A Nanobody on an S24/S26 Peptidase-Domain Protein: The Interface Step by Step

The target is a Peptidase S24/S26A/S26B/S26C domain-containing protein from Pseudomonadota, and the sequence shown may be only one domain of it. The binder is a nanobody of 112 residues.

Target sequence: MTGNQEHAEIKSCAEAEPYALRVIGDSMAPEFLEGHILIVDPAMPPQHGAYVIIDYQGETTFRQFILENGRKFLKALNSAYPVVELVENYSMRGVVVQRASRRRKDHKHYY

Starting binder sequence: EVQLVESGGGLVQAGGSLRLSCVASGITIENKFIAWYRQPPGNERDWVATIYKTLTVYADSVKGRFTVSRDNAKNTLYLQMNSLEPEDTATYYCWDTKNKIWGQGTLVTVSS

Co-folded model of the target and the binder:
Amino acid sequence: MTGNQEHAEIKSCAEAEPYALRVIGDSMAPEFLEGHILIVDPAMPPQHGAYVIIDYQGETTFRQFILENGRKFLKALNSAYPVVELVENYSMRGVVVQRASRRRKDHKHYY
Amino acid sequence: EVQLVESGGGLVQAGGSLRLSCVASGITIENKFIAWYRQPPGNERDWVATIYKTLTVYADSVKGRFTVSRDNAKNTLYLQMNSLEPEDTATYYCWDTKNKIWGQGTLVTVSS
């Protein structure tokens, strides 16, 4: 299942530059809800527990990156979604460094 | 000590423009998350915009009218506000989200 991200407005050549996506759907609920805006930095290296935008097996998804005993997994925070092991090539689109929202109490850093 | 100081607020007619400044000290704003918030009278503080590296992100209510920019040499963040509406009346704050530091705010009043 593909991730539930709205297309970000892109005004520049942004392969290494940060960008924004709007959360759509519930795959990363309850931490990330529709209406939240993700600030994503492609230059940040993913570490265990990082939230990532990632291309894998023809799909772009928003997941938590898990490193365990040399194995790599994509985990949705909503338990209704399966954990996927990264056993083939993948392309990191960036690490989520902030959740922005209308209210300050709903903003959160992730780096 | 980290400090943020807003300025440039004032009284402006609807349809007008105003530029706010946020001068930072104790941190370098280059590559930092700095945000603008506003607090309308009697209401909670609402997010307006964020700058991070080359990215600027805006609340839907101000998109297309407000622009954030940064002058790294002056360690200053700007908020250019165009096509102002009475609903934009608020005290405007800059906010360093990592250090959790607010400025003292600058009042913008938009008259009809």

Residues are numbered sequentially along each chain as shown, so the binder's numbers do not follow an antibody numbering scheme. Every structure here is a computed model and every effect on binding is an estimate drawn from such models; none has been tested at the bench.

The site on the target has three parts. The first is a largely nonpolar patch, built from P18, Y19, A20, I37, I39 and V97, with two acids, E17 and D41, at its margins. The second is a strongly basic stretch, R102 to K105, joined by R22. The third is the tail that follows, with H107, H109 and Y111.

In the starting model, the binder's CDR2 covers the first part. Y52, L55 and V57 rest on the nonpolar patch, Y52 also hydrogen-bonds to D41, K53 forms a salt bridge with D41, and T54 hydrogen-bonds to E17. The framework faces the basic stretch: E44 pairs with R103, D60 pairs with R22, and W47 lies against I37, R102 and their neighbors. F33 in CDR1 and T97 and K98 in CDR3 reach toward Q98 and the tail, while W95 in CDR3 sits against R104. Each step below changes the best design so far, called the baseline.

Step 1. The mutation is Y52->I, in CDR2. In the baseline, Y52 lies against the target's P18, I39, D41 and V97 and hydrogen-bonds to D41. With Y52->I, this binder is predicted to bind the target more loosely, and the baseline stays as it is. The model does not settle on a trustworthy placement for the variant, so its new contacts cannot be read. A likely reason is that isoleucine, though nonpolar enough for I39 and V97, has no hydroxyl to hydrogen-bond with D41 and no aromatic ring.

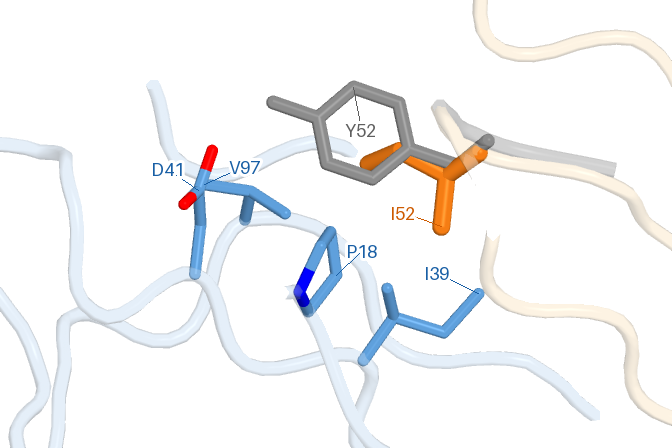
Close-up of Y52->I, with the variant laid onto the earlier design's pose: old side chain gray, new one orange, and target residues P18, I39, D41 and V97 blue. Here and below, any dashes link polar atoms that lie close in one sampled model; only those that persist from model to model count as bonds in the text.

Step 2. The mutation is T97->E, in CDR3. T97 is a small polar residue whose one steady contact is a hydrogen bond to the target's Q98. After T97->E, the binder is expected to show a very large gain in affinity over the baseline, and E97 is carried forward. The hydrogen bond to Q98 is no longer seen; E97 lies against H109 instead. This exchange of one contact for another hardly explains so large an effect, but a negative charge probably suits a region this rich in arginine, lysine and histidine.

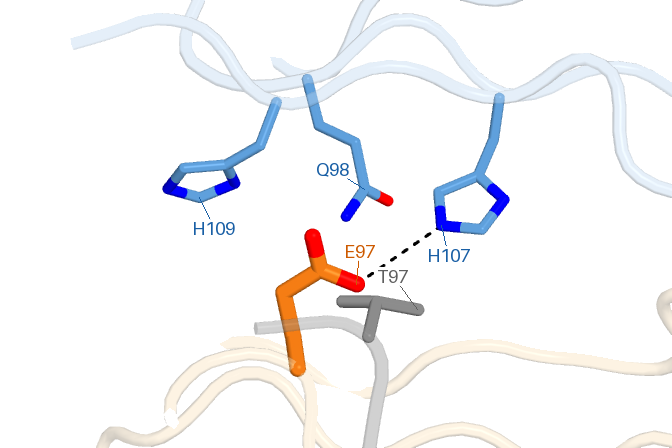
Close-up of T97->E near target residues Q98, H107 and H109.

Step 3. The mutation is Y58->F, near the end of CDR2. It removes only the hydroxyl and keeps the ring. In the baseline, Y58 makes no steady contact with the target. Once Y58->F is made, the interaction with the target is predicted to be preserved about as in the baseline, which is kept. F58 makes no steady contact either. The hydroxyl appears to do no work for binding here, as one would expect of a side chain that the target does not meet.

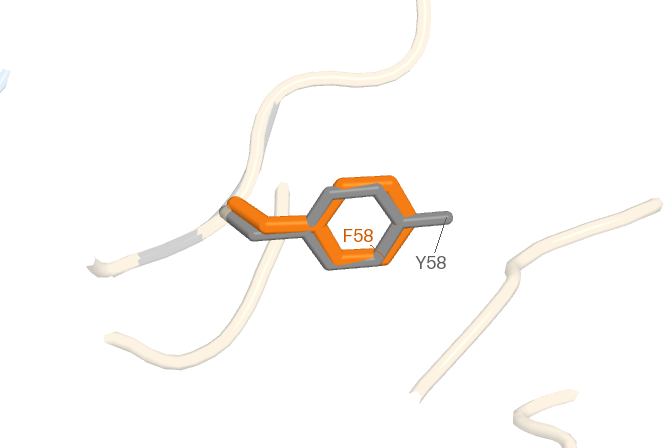
Close-up of Y58->F, where no target residue is close enough to be drawn.

Step 4. The mutation is A59->Q, next along CDR2. A59 is small and has no steady contact with the target, so glutamine adds both length and polarity at an open position. With A59->Q, this binder is predicted to bind the target about as well as the baseline, which does not change. Q59 only grazes the target's R102. Elsewhere, the binder's F33 picks up a contact with Y111 while V57 loses one with I37. These small shifts may simply offset each other.

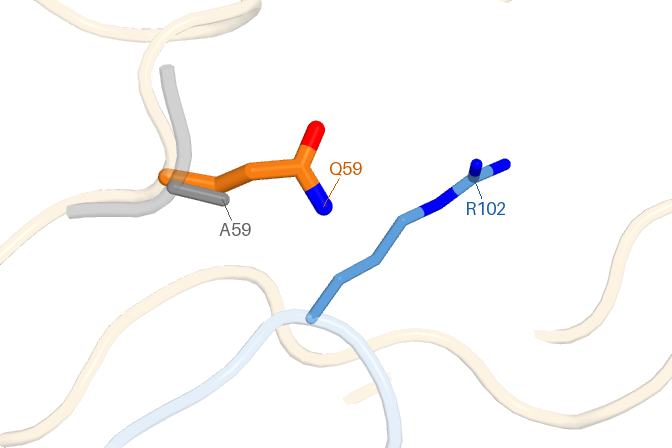
Close-up of A59->Q beside target residue R102.

Step 5. The mutation is Y52->V, a return to the CDR2 tyrosine of step 1. In the present baseline, Y52 lies against the target's P18 and D41 and keeps its hydrogen bond to D41. After Y52->V, the binder is expected to show a large loss in affinity relative to the baseline, so Y52 stays. Again the model finds no reliable placement. Valine, like isoleucine, lacks both hydroxyl and ring, and it is smaller still. The two results together suggest that a nonpolar side chain alone does not replace tyrosine beside D41.

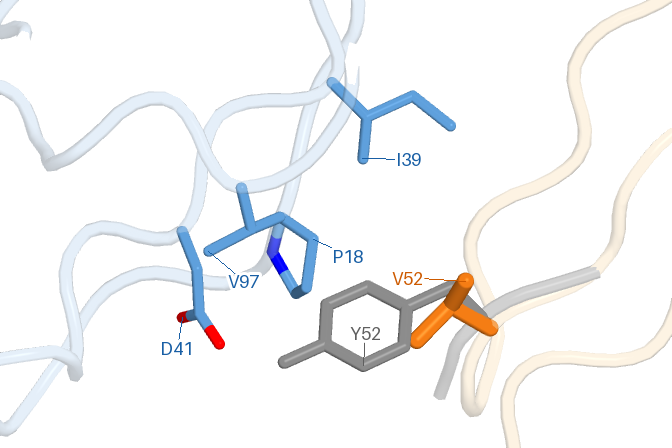
Close-up of Y52->V, with the variant laid onto the earlier design's pose, near target residues P18, I39, D41 and V97.

Step 6. The mutation is L55->Q, in the middle of CDR2. L55 rests on the target's P18, Y19, A20 and I39, a mostly greasy surface. Glutamine is similar in size but polar. Once L55->Q is made, the interaction with the target is predicted to be badly undermined, and the baseline keeps its leucine. No dependable pose emerges for the variant. The likely reason is polarity: the amide would have to give up water to sit against a surface that offers it little in return.

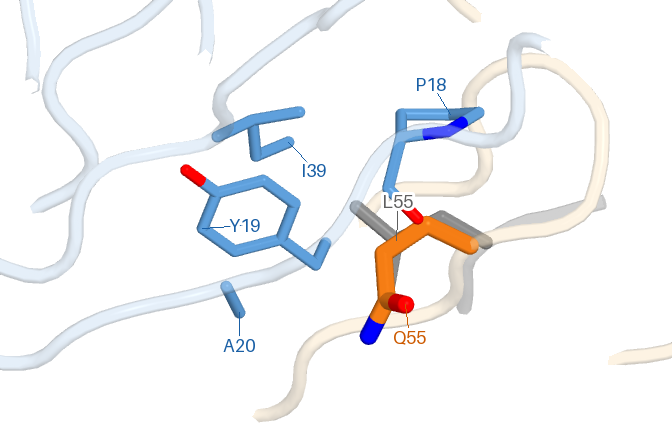
Close-up of L55->Q near target residues P18, Y19, A20 and I39.

Step 7. The mutation is L55->F, at the same CDR2 position. The baseline L55 still covers P18, Y19, A20 and I39. Unlike glutamine, phenylalanine is nonpolar, so this change tests size and shape more than polarity. With L55->F, this binder is predicted to bind the target far more loosely, and L55 remains. The model is again unsure where the variant sits. Since greasiness is retained, the bulkier, rigid ring is the probable problem, which would mean that the space around L55 is limited.

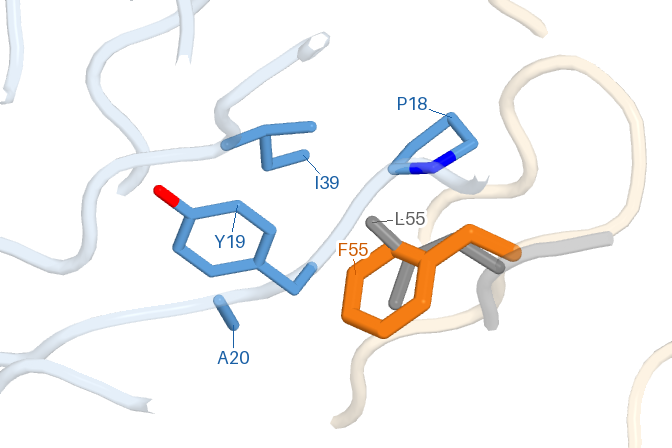
Close-up of L55->F near target residues P18, Y19, A20 and I39.

Step 8. The mutation is F33->D, in CDR1. F33 is a large aromatic residue lying against the target's I39, V97, Q98 and H109. Aspartate is small and negatively charged, so the change gives up nonpolar contact for polarity. After F33->D, the binder is expected to show a plain gain in affinity over the baseline, and D33 is carried forward. D33 hydrogen-bonds to Q98, H109 and Y111. Elsewhere, V57 loses its contact with I37, and the binder's K63 no longer sits close to the like-charged R22. An acid probably suits the polar residues at this edge of the site better than a greasy ring does.

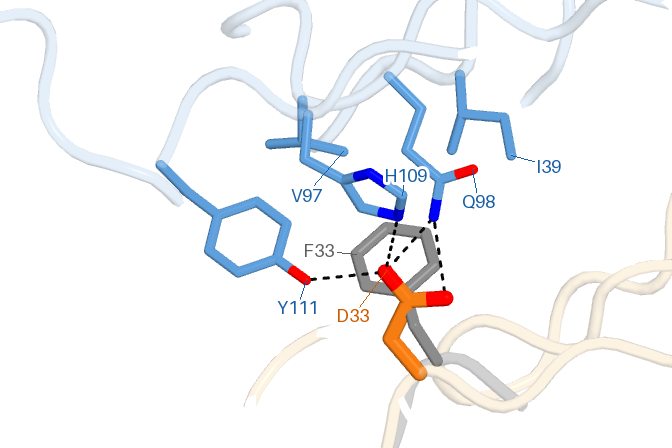
Close-up of F33->D near target residues I39, V97, Q98, H109 and Y111.

Step 9. The mutation is L55->E, a third change to the CDR2 leucine. In the new baseline, L55 touches the target's P18, Y19 and I39. Once L55->E is made, the interaction with the target is predicted to be severely undermined, and the baseline is unchanged. The variant has no trustworthy placement. A charged side chain is a poor match for a nonpolar surface, as the polar glutamine already suggested. An acid can help at one position in this binder and hurt at another, depending on which target residues it faces.

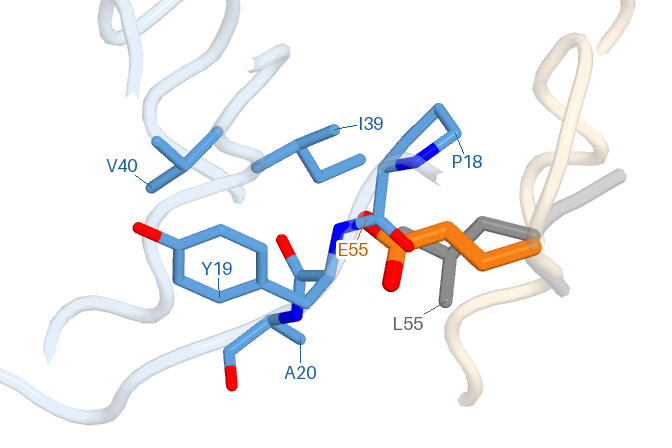
Close-up of L55->E, with the variant laid onto the earlier design's pose, near target residues P18, Y19, A20, I39 and V40.

Step 10. The mutation is W95->R, in CDR3. W95 lies against the target's R104, a broad ring beside a positively charged side chain. Arginine places a second positive charge there. With W95->R, this binder is predicted to bind the target more tightly, and R95 is carried forward. Its own contact does not explain this, because R95 ends up near the like-charged R104, which should be unfavorable. The changes elsewhere are mixed. E44 gains a salt bridge with K105, the backbone of R45 hydrogen-bonds with that of R104, and K98 touches Y111; D33 loses its hydrogen bond to H109, and W47 its contacts with S101 and R102. The gains around E44 and R45 may outweigh the rest, but that is only a guess.

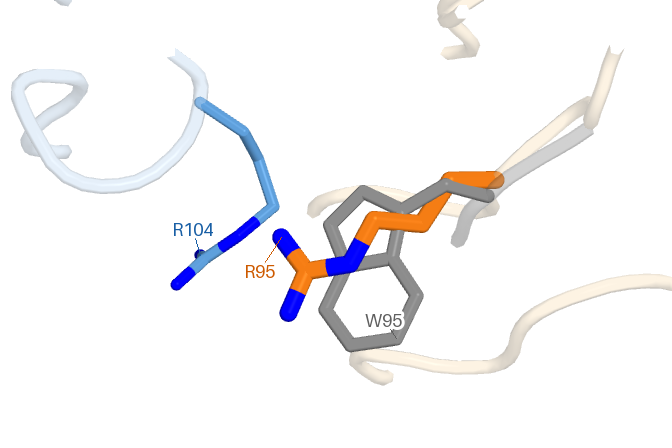
Close-up of W95->R beside target residue R104.

Step 11. The mutation is E97->R, in CDR3, which reverses the charge at the position changed in step 2. The baseline E97 lies against the target's H109. After E97->R, the binder is expected to show a large loss in affinity relative to the baseline, so E97 stays. The model gives no dependable pose. Arginine is long and polar, as glutamate is, but it brings a positive charge to a site already crowded with them. Repulsion is the likely reason.

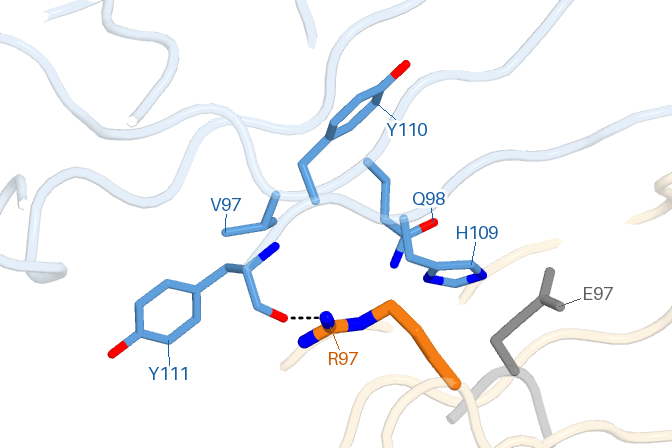
Close-up of E97->R near target residues V97, Q98, H109, Y110 and Y111.

Step 12. The mutation is E97->P, at the same CDR3 position. E97 still lies against H109 in the baseline. Proline removes the charge and also stiffens the backbone of the loop. Once E97->P is made, the interaction with the target is predicted to be heavily undermined, and the baseline is kept. Once more the placement is too uncertain to read. Loss of the acid probably contributes, and a stiffened loop may add to it; this mutation cannot separate the two.

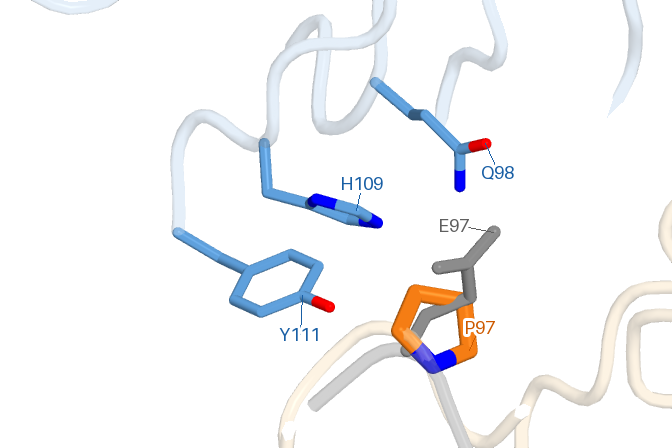
Close-up of E97->P, with the variant laid onto the earlier design's pose, near target residues Q98, H109 and Y111.

Step 13. The mutation is E97->T, which restores the original CDR3 residue, now alongside D33 and R95. The glutamate it replaces lies against H109. With E97->T, this binder is predicted to bind the target more loosely, and E97 remains. T97 still touches H109 and even hydrogen-bonds to it, and W47 regains contact with S101, but D33 loses its hydrogen bond to Y111. Because local contact survives, the missing negative charge is the more likely cause.

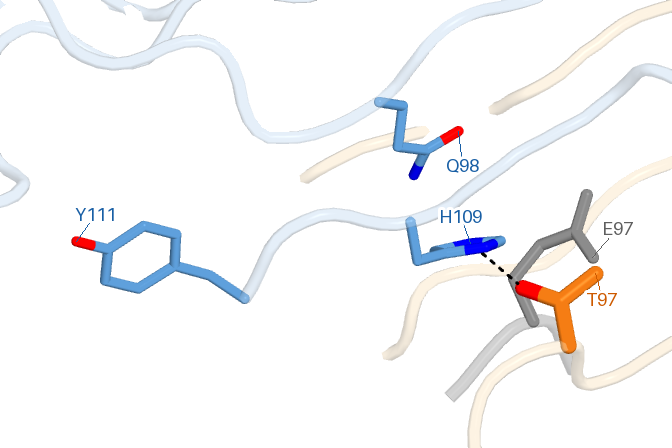
Close-up of E97->T near target residues Q98, H109 and Y111.

Step 14. The mutation is D33->P, in CDR1. In the baseline, D33 hydrogen-bonds to the target's Q98 and Y111. After D33->P, the binder is expected to show a loss in affinity relative to the baseline, which keeps its aspartate. P33 lies against H109 but makes neither hydrogen bond, and E97 loses its own contact with H109. There are gains elsewhere: Y37 hydrogen-bonds to H107, T50 touches I39, and T54 lies against E17. They do not seem to compensate for the loss of a charged, hydrogen-bonding side chain.

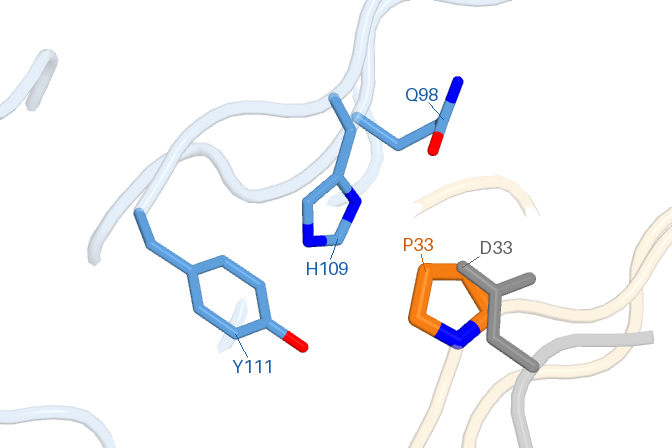
Close-up of D33->P near target residues Q98, H109 and Y111.

Step 15. The mutation is K98->V, in CDR3. K98 lies against the target's Y111, and valine is shorter, uncharged and nonpolar. Once K98->V is made, the interaction with the target is predicted to be preserved much as in the baseline, which does not change. V98 also lies against Y111. The lysine's charge therefore seems to matter little, and a nonpolar side chain can probably serve the same aromatic neighbor.

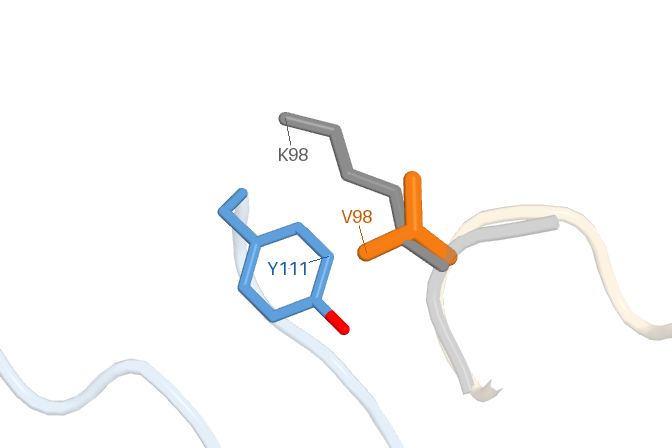
Close-up of K98->V beside target residue Y111.

Step 16. The mutation is Y58->M, in CDR2. In the current baseline, Y58 has no more than a glancing contact with the target's I37. With Y58->M, this binder is predicted to bind the target about as well as the baseline, which is retained. M58 makes no steady contact, while T54 comes to lie against E17. As with phenylalanine in step 3, the side chain here seems to have little influence on binding, probably because it lies at the margin of the interface.

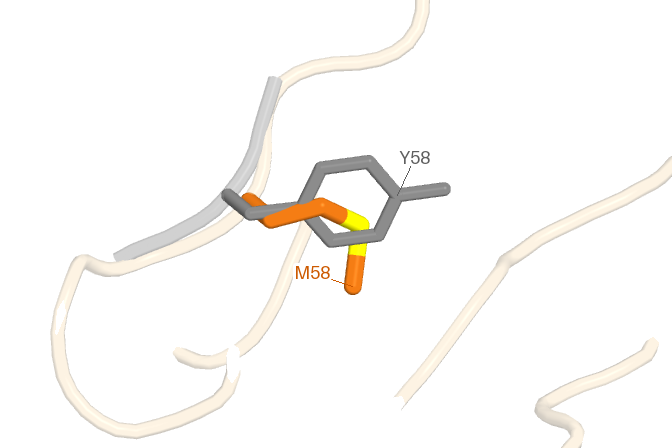
Close-up of Y58->M, where no target residue is close enough to be drawn.

Step 17. The mutation is T54->K, in CDR2. T54 hydrogen-bonds to the target's E17. Lysine is longer and positively charged, opposite in sign to E17. After T54->K, the binder is expected to show rough parity in affinity with the baseline, which stays as it is. K54 merely brushes E17, and no salt bridge appears. The hydrogen bond is lost without a visible cost; some attraction between the opposite charges may make up for it.

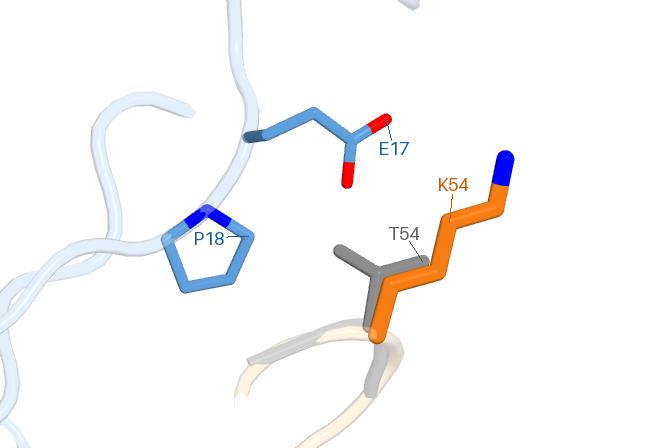
Close-up of T54->K near target residues E17 and P18.

Step 18. The mutation is D33->E, in CDR1. It keeps the negative charge and lengthens the side chain slightly. D33 hydrogen-bonds to the target's Q98 and Y111. Once D33->E is made, the interaction with the target is predicted to be undermined, and D33 stays. E33 makes the same two hydrogen bonds, yet K98 loses its contact with Y111. The contacts explain the result only in part; the extra length may disturb the neighboring side chains.

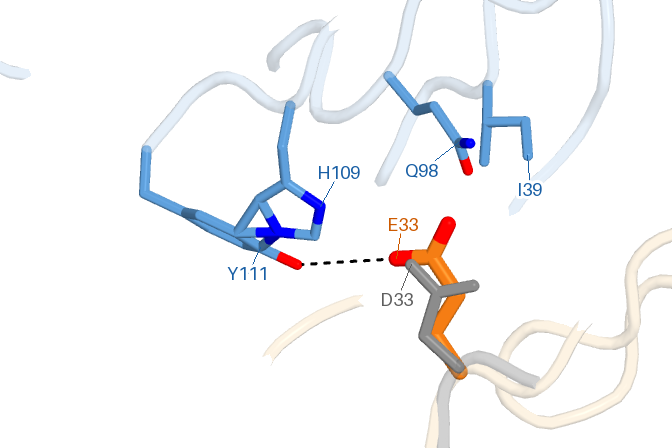
Close-up of D33->E near target residues I39, Q98, H109 and Y111.

The best design overall is the baseline left after step 10. It carries three mutations relative to the start, F33->D + W95->R + T97->E, and is predicted to bind far more tightly than the starting binder.

Final binder sequence: EVQLVESGGGLVQAGGSLRLSCVASGITIENKDIAWYRQPPGNERDWVATIYKTLTVYADSVKGRFTVSRDNAKNTLYLQMNSLEPEDTATYYCRDEKNKIWGQGTLVTVSS

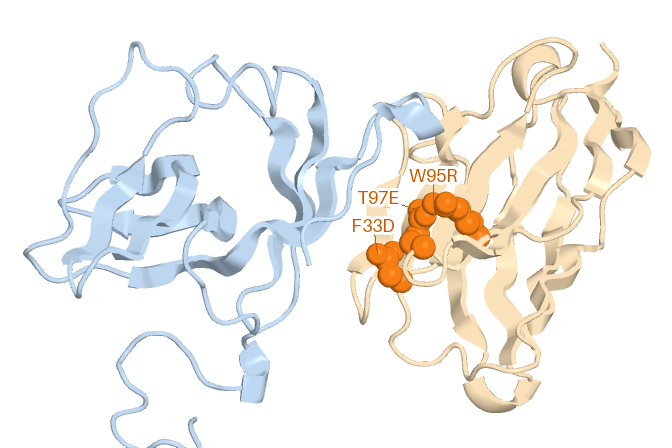
The whole final complex, with the target pale blue, the binder pale orange, and the side chains that differ from the start shown as orange spheres.

What this target wants from a binder follows from its three parts, and the predictions favor a different chemistry for each. Against the nonpolar patch of P18, Y19, A20 and I39, they favor leucine at position 55. Polar glutamine, charged glutamate and bulkier phenylalanine are all predicted to cost a great deal, so both polarity and extra bulk are best avoided there. Beside D41, they favor tyrosine at position 52, which combines a ring with a hydrogen bond; isoleucine and valine both fall short. In the final model, K53 also pairs with D41.

Toward Q98 and the tail, the predictions favor acids of particular lengths. Position 97 does best with glutamate: threonine is weaker, and arginine and proline are much weaker. Position 33 does best with aspartate, ahead of phenylalanine, proline and even glutamate. Adding positive charge at position 97 is the clearest thing to avoid.

Along the basic stretch, the final model keeps the binder's acids paired with basic target residues: E44 with K105, D46 with R102, and D60 with R22. None of these acids is varied, so their importance is inferred from the contacts alone. Arginine at position 95 is favored over tryptophan, but its nearness to R104 gives no clear reason, and it should not be read as a general call for positive charge.

Positions 54, 58, 59 and 98 tolerate the changes tried, with little predicted effect on affinity. They are reasonable places to adjust other properties of the binder, while positions 33, 52, 55 and 97 are the ones to protect.